# Tuning an antibody against yeast SWR1-complex protein 7

SWR1-complex protein 7 is a subunit of a chromatin remodelling complex in *Saccharomyces cerevisiae*. The site considered here is mostly helical, mixing glutamines and charged residues with hydrophobic side chains.

Target sequence: MDCPSNVVLLLLQLVLQRQQTLAHRDKSVDLQTLLKDPVIDNDVLVEFKTHKLVQLYGPQYCRDISLRGLKTMVTDIFANGIPKNAQSSGNDQPVTVVDLANYYYMQRINELQNTELPQLKEALLTRLEHMI

Starting antibody Fv: VH: QVQLVQSGAEVKKPGASVKVSCKASGYTFTDYILHWVRQAPGQGLEWVGWISPNSGDTFYAQKFRGRVTMTRDTSISTAYMELSRLRSDDTAVYYCARVNLELFFFPSPLDPWGRGTLVTVSS VL: QAVLTQPPSVSGAPGQRVTISCTGSSSNLREFMPVHWYQQLPGTAPKLLIYENNRRPSGVPDRFSGSKSGTSASLAITGLQAEDEADYYCQSFDSSILDVVFGGGTQLTVL

Folding the sequences together gives this model.
């Protein structure tokens, strides 16, 4: 999928938050089922599309995404799963949206520390050199 | 400076309700989840739940579902936690705490914390 | 509800190294769930000390460090100082019910 990792992380957090809300509102809804097969509805879609991170960093595909497109994106994220070396040993449990969110969160922290902060620091230093 | 200022101590009788407030300053109130955590005297930390100030969505620890209600008033950057049908074992300091990172509900760390509100339940 | 197990107390002399363990059950915690650590000085609110297993917020001395392996995490304090005398809590998450979970706390005594 073409969306940046920070946009994917946002989507997973919004999806996770939605499942918690749905299960909290309705005691008959099983949270564990929702975590393995989340509901993607218009509330998630609107919150995702209007979010400042999508507006700032999302490619036009993400900014213009339909509900069907969003469901497909989540399905693809689940299908790609988590690298084997990032999982607990020997656990056969299905991947949940929590697992995916945690994985992308840790990846995002690594990107910020190892790449984006150094790049931002260099850009800021270049701007300071041009101020007289 | 980011600050969370909590309401003053409360003394309540069993069966009553208490409403604790947490006023935020120094940041955009609607951008960060707020958690409530309590600590009984001489005991450890116990998570109560969280509220999204943006949407008003809440999620409560199973132990407190049916007795706790979390709300907020975005016009004054204030969150509230109400605990009903109080028991003596609800005596604790109740903290509000903000997630450290913008818009990460799970698994974000909590920073900063309010100073706490002592709620004493005694007959 | 998930349980994070910490030793009830640890002690050390000034200048020494101490470690505080935090162990979760595999049934409720997954290996990549982050662990955060809080310091609570007597009579004060908890303060974030370590986040994301091993990262320090601004203002926390580098003599505090964290690590995690599987469902077990450790806080290490080197160059122990009298001001480190406090309660220390680990925090993680129960992936099955999505609750925030705190360890029972560890009282650190400095001789």

All structures and binding effects here are computed estimates that would need confirming by experiment. The prefixes H: and L: mark the antibody's heavy and light chains, and target residues have no prefix. Numbering is sequential along each chain.

In the starting model, the heavy chain's third binding loop, CDR-H3, touches Gln13, Leu16, Lys52 and Tyr105. CDR-H2 follows the target from Gln17 to Arg25, while the light chain covers much of the helix from Val98 to Gln113. Each variant is built on the working design, the best so far, and compared with it.

## H:F104T

Would H:F104T be expected to raise or lower binding? Probably lower it, though the prediction is uncertain. H:Phe104 in CDR-H3 rests against Gln13, and threonine offers less surface for that contact. The variant has no reliably modelled pose, so lost packing is only a possible explanation. The starting design stays.

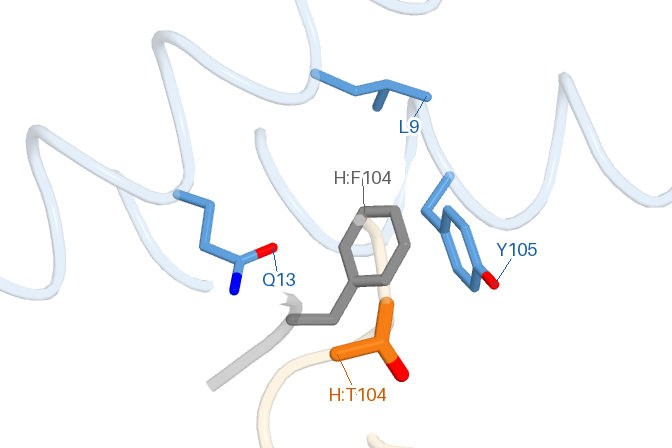
H:F104T near Leu9, Gln13 and Tyr105, with the old side chain gray, the new one orange and target residues blue. The close-ups each come from a single predicted structure, whose polar contacts are dashed; the text counts only contacts that most of the models share.

## H:F106G

Would H:F106G be a gain or a loss? A predicted loss. H:Phe106 lies against Leu16 and makes a backbone hydrogen bond to Gln13. Glycine removes the side chain and may also loosen CDR-H3, although the new complex is too uncertain to show what happens. The phenylalanine is retained.

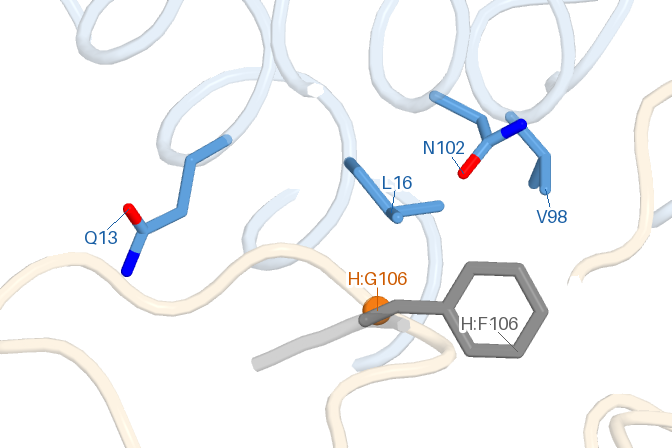
H:F106G beside Gln13, Leu16, Val98 and Asn102.

## H:T58L and L:P34S

Would H:T58L with L:P34S compromise the antibody's hold? Unlikely; the computed hold stays about the same. Both original residues only graze the target. In CDR-H2, H:Leu58 now meets His24 and makes a backbone hydrogen bond to Thr21, while L:Ser34 in CDR-L1 hydrogen-bonds to Tyr105.

The pose shifts, however, and H:Arg65 loses its packing against His24 and H:Phe106 its bond to Gln13. Gains and losses may cancel, and the pair is left behind.

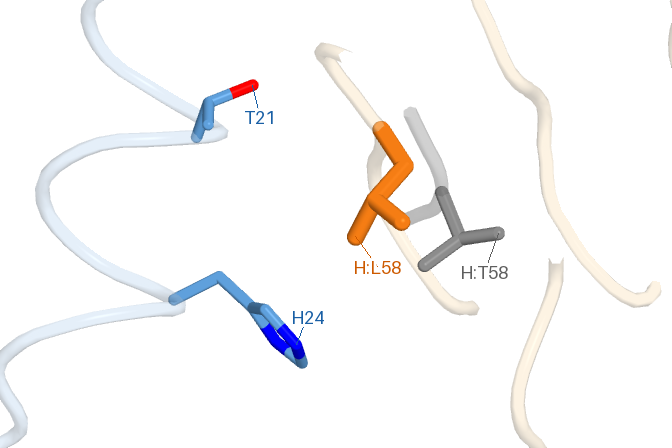
H:T58L with Thr21 and His24.

## L:E31G and L:S96Q

What do L:E31G and L:S96Q mean for binding? Predicted binding is essentially unaltered. Glycine in CDR-L1 gives up the packing and backbone hydrogen bond that L:Glu31 makes with Ser88. In CDR-L3, L:Gln96 keeps serine's backbone bond to Gln32, an interaction that needs no particular side chain. The Ser88 contact looks dispensable, but neither substitution is kept.

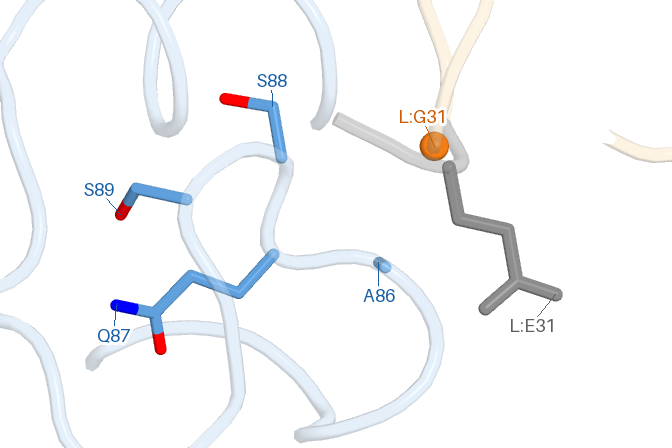
L:E31G beside Ala86, Gln87, Ser88 and Ser89.

## L:E52F

Should L:E52F raise or lower binding relative to the working design? Raise it, the prediction says. L:Glu52 in CDR-L2 touches Tyr105 and hydrogen-bonds to it. Phenylalanine gives up that bond but spreads across Tyr105, Met106 and Ile109, a largely nonpolar helix face that plausibly suits a ring better than a carboxylate. Tyr105 also finds a new hydrogen-bond partner in H:Ser108. L:E52F enters the working design.

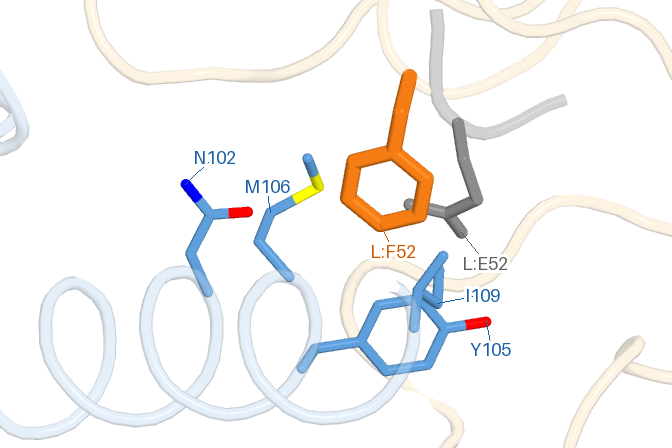
L:E52F with Asn102, Tyr105, Met106 and Ile109.

## H:S55N

Is H:S55N a gain or a loss for binding? A computed loss. H:Ser55 in CDR-H2 hardly reaches Glu47, whereas the longer asparagine hydrogen-bonds to it. Elsewhere, H:Phe59 parts from Gln20, and L:Phe32 from Gln87 and Ser88. A new polar bond, which must compete with water, may not repay that lost packing. Serine stays.

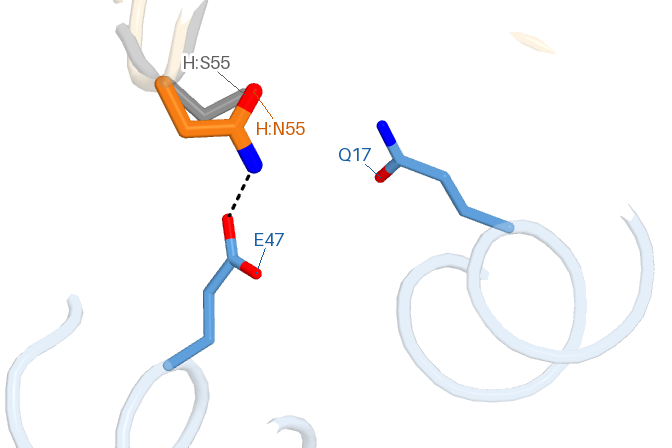
H:S55N near Gln17 and Glu47.

## H:F105N and L:F52L

Would H:F105N with L:F52L weaken the hold on the target? Yes, the predicted hold is far weaker. H:Phe105 in CDR-H3 covers Gln13, Leu16 and Gln17, while L:Phe52 covers Tyr105, Met106 and Ile109. Smaller side chains could strip packing from both helices at once. No dependable pose emerges, and the blame cannot be divided between the substitutions. Both rings remain.

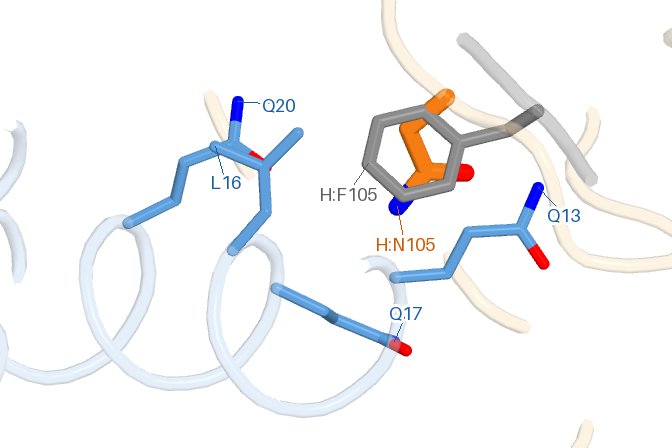
H:F105N beside Gln13, Leu16, Gln17 and Gln20.

## H:N100M and H:L103M

How does binding respond to H:N100M with H:L103M? It is about unchanged in the model. Within CDR-H3, H:Asn100 only brushes Tyr105, and its replacement finds no lasting partner. H:Leu103 contacts Leu10, His51 and Leu53, but H:Met103 keeps just Leu53. The contacts do not clearly explain why this thinner packing is tolerated. Neither methionine is adopted.

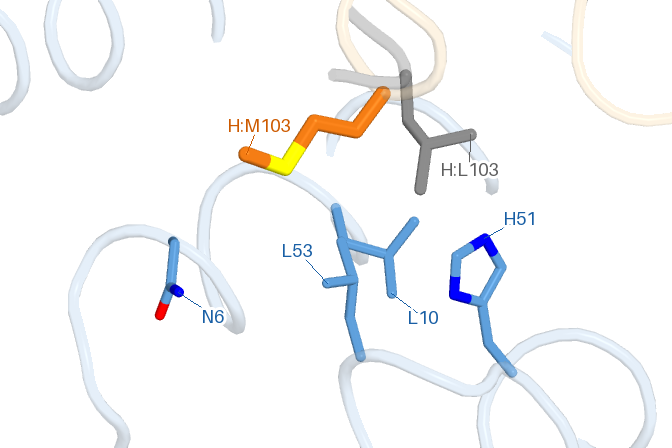
H:L103M with Asn6, Leu10, His51 and Leu53.

## H:F106S

Would H:F106S strengthen or weaken binding? It is expected to weaken it. The ring of H:Phe106 bridges Leu16 on one helix and Val98 and Ala101 on another. Serine instead hydrogen-bonds to Gln20, and the pose shifts. Together with the glycine result, this suggests that the spot needs nonpolar bulk. The working design keeps H:Phe106.

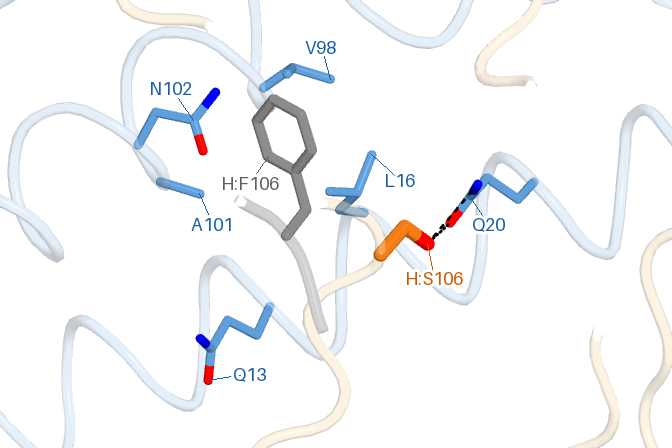
H:F106S among Gln13, Leu16, Gln20, Val98, Ala101 and Asn102.

## L:Y51N

Does L:Y51N bring a gain or a loss? A modelled loss. Although it is a framework residue, L:Tyr51 hydrogen-bonds directly to Gln113. Asparagine is presumably too short to do so and makes no stable target contact. The antibody also shifts, taking H:Trp50 off Gln17 and H:Phe59 off Gln20. Tyrosine stays.

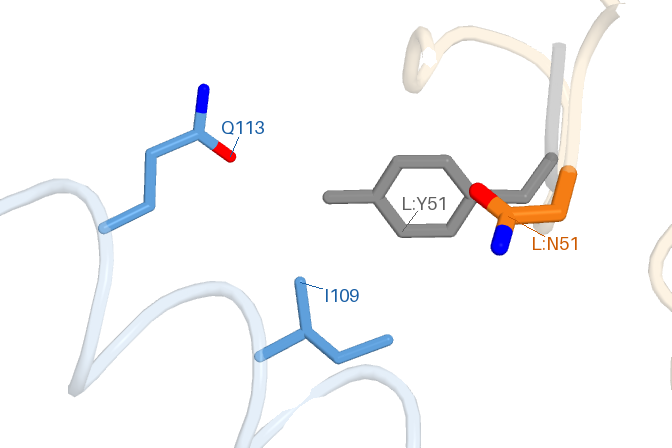
L:Y51N near Ile109 and Gln113.

## L:E31N

Is L:E31N likely to loosen the antibody's grip? No, the predicted grip is much the same. In the working design, L:Glu31 only skims Ser88, and asparagine has no persistent contact. As the earlier glycine variant suggests, this part of CDR-L1 seems to gain little from a negative charge. The substitution is not carried forward.

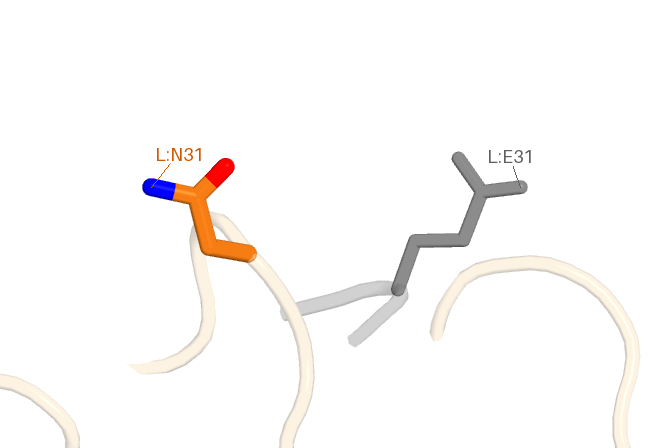
L:E31N with the old binder laid onto the new pose and no target residue close enough to draw.

## H:S108E and L:R30K

What is the consequence of H:S108E with L:R30K? Reduced binding is predicted. H:Ser108 in CDR-H3 hydrogen-bonds to Tyr105, whereas glutamate bonds to Gln13 and Gln17 on another helix. In CDR-L1, L:Lys30 keeps arginine's Ser88 contact and adds a salt bridge to Asp99.

These links come with a shifted pose that separates H:Trp50 from Gln17 and H:Leu103 from Leu10. That lost packing, or the cost of burying a glutamate, may outweigh them. Both substitutions are dropped.

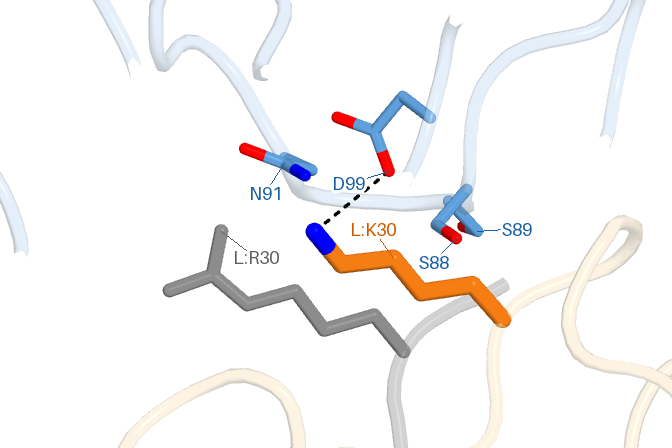
L:R30K with Ser88, Ser89, Asn91 and Asp99.

## L:P34W

Would L:P34W raise or lower binding? Lower it sharply, according to the prediction. L:Pro34 in CDR-L1 makes only a glancing contact with Asn102, and the tryptophan variant cannot be placed reliably on the target. Since serine is tolerated here in an earlier pair, crowding seems a likelier cause than the loss of proline's rigidity. Proline remains.

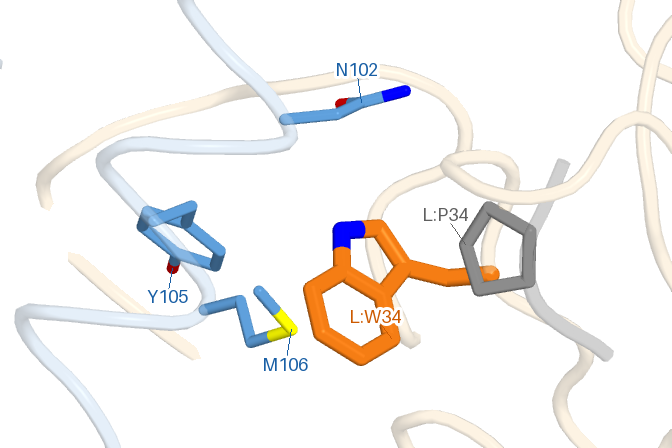
L:P34W beside Asn102, Tyr105 and Met106.

## H:N54Y and H:F104T

Would H:N54Y with H:F104T be a gain or a loss? A large predicted gain. H:Asn54 in CDR-H2 has no consistent partner, but tyrosine reaches His51 and Lys52, lying against them and hydrogen-bonding to the Lys52 backbone. Its ring and hydroxyl are well suited to that double role.

In CDR-H3, H:Thr104 keeps the Gln13 contact while releasing Leu9 and Tyr105, and H:Leu101 gains Arg108 and Ile109. The tyrosine is a tempting explanation, given the probable loss from H:F104T alone in the starting design, but this variant cannot separate their effects. Both join the working design.

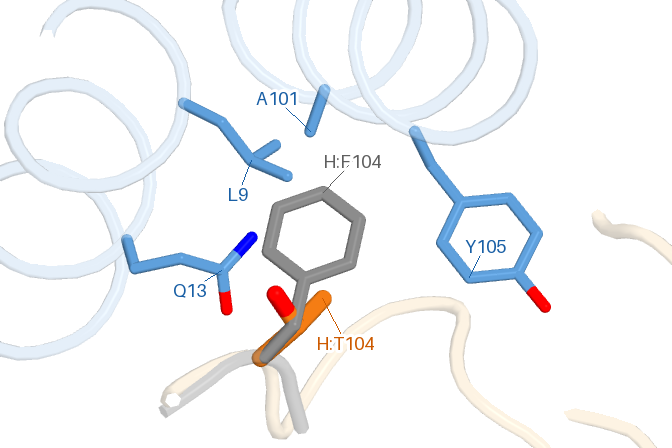
H:F104T with Leu9, Gln13, Ala101 and Tyr105.

## H:L103F

Would H:L103F compromise the hold? Unlikely; the computed hold tightens slightly. H:Leu103 touches His51 and Leu53, and phenylalanine keeps both while adding Lys52. The broader ring probably covers a little more of the patch that H:Tyr54 also engages. H:L103F is carried forward.

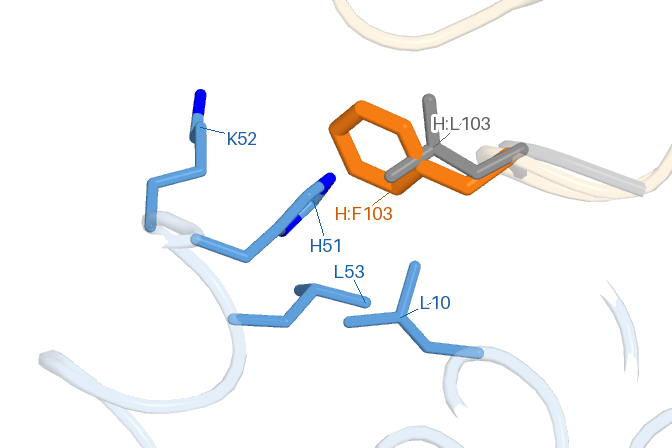
H:L103F beside Leu10, His51, Lys52 and Leu53.

## H:L101H

What does H:L101H do to binding? It leaves predicted binding about where it is. H:Leu101 in CDR-H3 lies across Tyr105, Arg108 and Ile109. Histidine loses Ile109 but holds the others, so its flat, more polar ring appears to be an adequate stand-in. With no clear benefit, leucine stays.

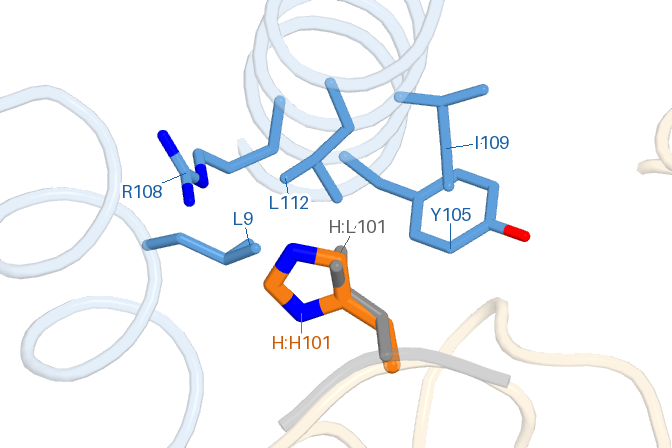
H:L101H among Leu9, Tyr105, Arg108, Ile109 and Leu112.

## H:D57T

Should H:D57T raise or lower binding? Neither; little change is expected. H:Asp57 in CDR-H2 hydrogen-bonds to Gln17 but sits near Glu47, another negative charge. Neutral threonine loses the bond and only brushes Glu47. Relief from repulsion may balance the missing bond, and the working design is unchanged.

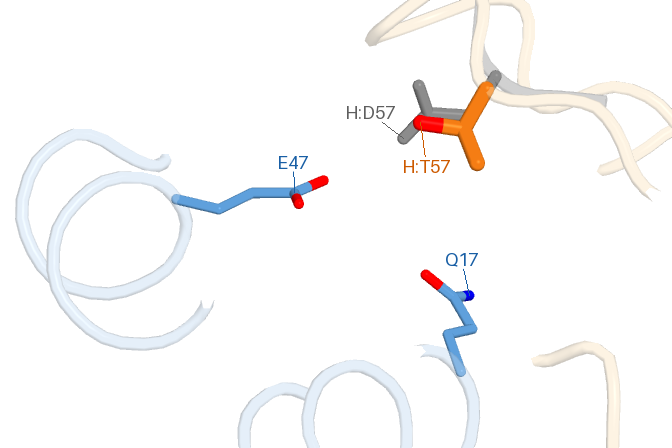
H:D57T near Gln17 and Glu47.

## H:T104F

Is restoring phenylalanine through H:T104F a gain or a loss? A predicted loss. H:Thr104 now touches Leu9 and Gln13, and the ring adds Tyr105. However, H:Leu101 loses Ile109, H:Phe59 loses Gln20, and H:Arg65 no longer hydrogen-bonds to His24.

Threonine is therefore favored here and stays, even though phenylalanine is probably better in the starting design. The intervening substitutions may have changed how well a ring fits.

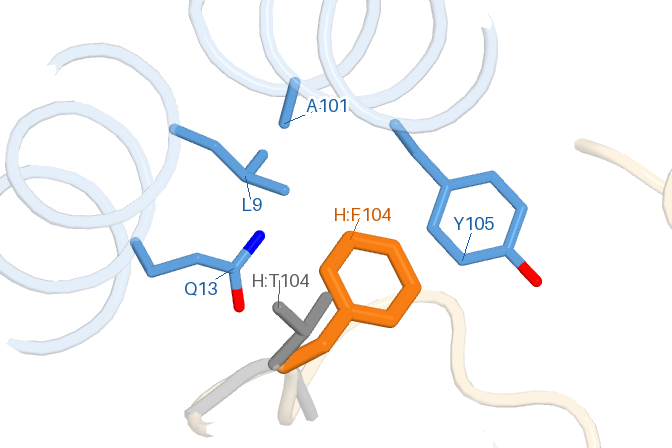
H:T104F with Leu9, Gln13, Ala101 and Tyr105.

## H:D57S and H:F106T

Would H:D57S with H:F106T loosen the hold? Yes, though only slightly in the model. H:Ser57 gives up aspartate's bond to Gln17 along with its charge near Glu47. H:Thr106 preserves the Leu16 contact and the backbone bond to Gln13, but falls short of Val98, Ala101 and Asn102. Its methyl group may save some of the packing that serine cannot, although the paired change leaves that open. Neither is kept.

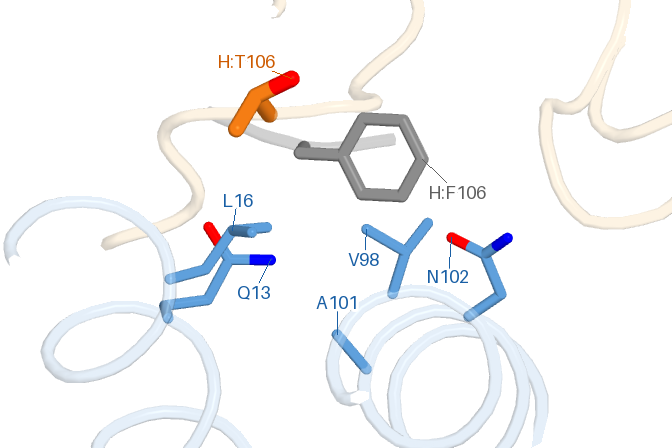
H:F106T beside Gln13, Leu16, Val98, Ala101 and Asn102.

## The design with L:E52F, H:N54Y, H:L103F and H:F104T

The best design overall carries these four substitutions and is predicted to bind far better than the start, with a confidently modelled interface.

Final sequence: VH: QVQLVQSGAEVKKPGASVKVSCKASGYTFTDYILHWVRQAPGQGLEWVGWISPYSGDTFYAQKFRGRVTMTRDTSISTAYMELSRLRSDDTAVYYCARVNLEFTFFPSPLDPWGRGTLVTVSS VL: QAVLTQPPSVSGAPGQRVTISCTGSSSNLREFMPVHWYQQLPGTAPKLLIYFNNRRPSGVPDRFSGSKSGTSASLAITGLQAEDEADYYCQSFDSSILDVVFGGGTQLTVL

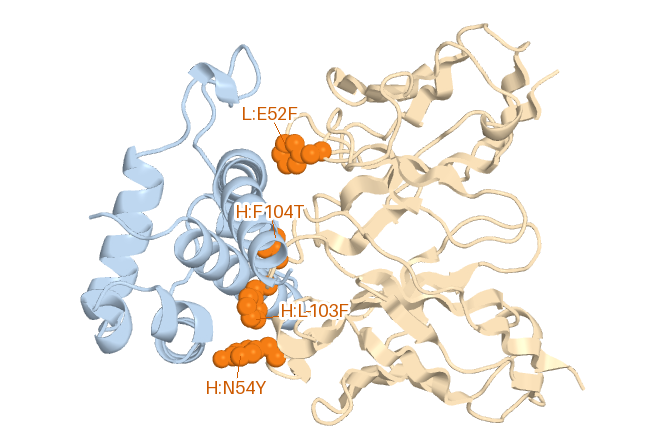
The final complex, with the target pale blue, the binder pale orange and side chains that differ from the start as orange spheres.

## What this target wants from a binder

The predictions favor aromatic side chains on three patches. Between the helices, H:Phe106 spans Leu16, Val98, Ala101 and Asn102, with H:Phe105 alongside from Gln13 to Gln20. Around Tyr105 and Met106, L:Phe52 is preferred to glutamate, supported by H:Leu101 and by L:Tyr51 reaching Gln113. From His51 to Leu53, H:Phe103 and H:Tyr54 supply broad rings, and the tyrosine adds a hydrogen bond to the target backbone.

Polar contacts surround these patches, including H:Asp31 with Lys52 and L:Arg55 with Asn110 and Gln113. L:Glu31 and H:Asp57 tolerate neutral replacements. Once the other retained substitutions are present, the smaller H:Thr104 is favored over phenylalanine, so a rejected substitution can deserve another look in a new background.

The predictions argue against shrinking H:Phe106 or L:Tyr51, removing the rings of H:Phe105 and L:Phe52 together, or putting a bulky residue in place of L:Pro34. They also give no reward for new hydrogen bonds or salt bridges that come with a shifted pose and lost packing.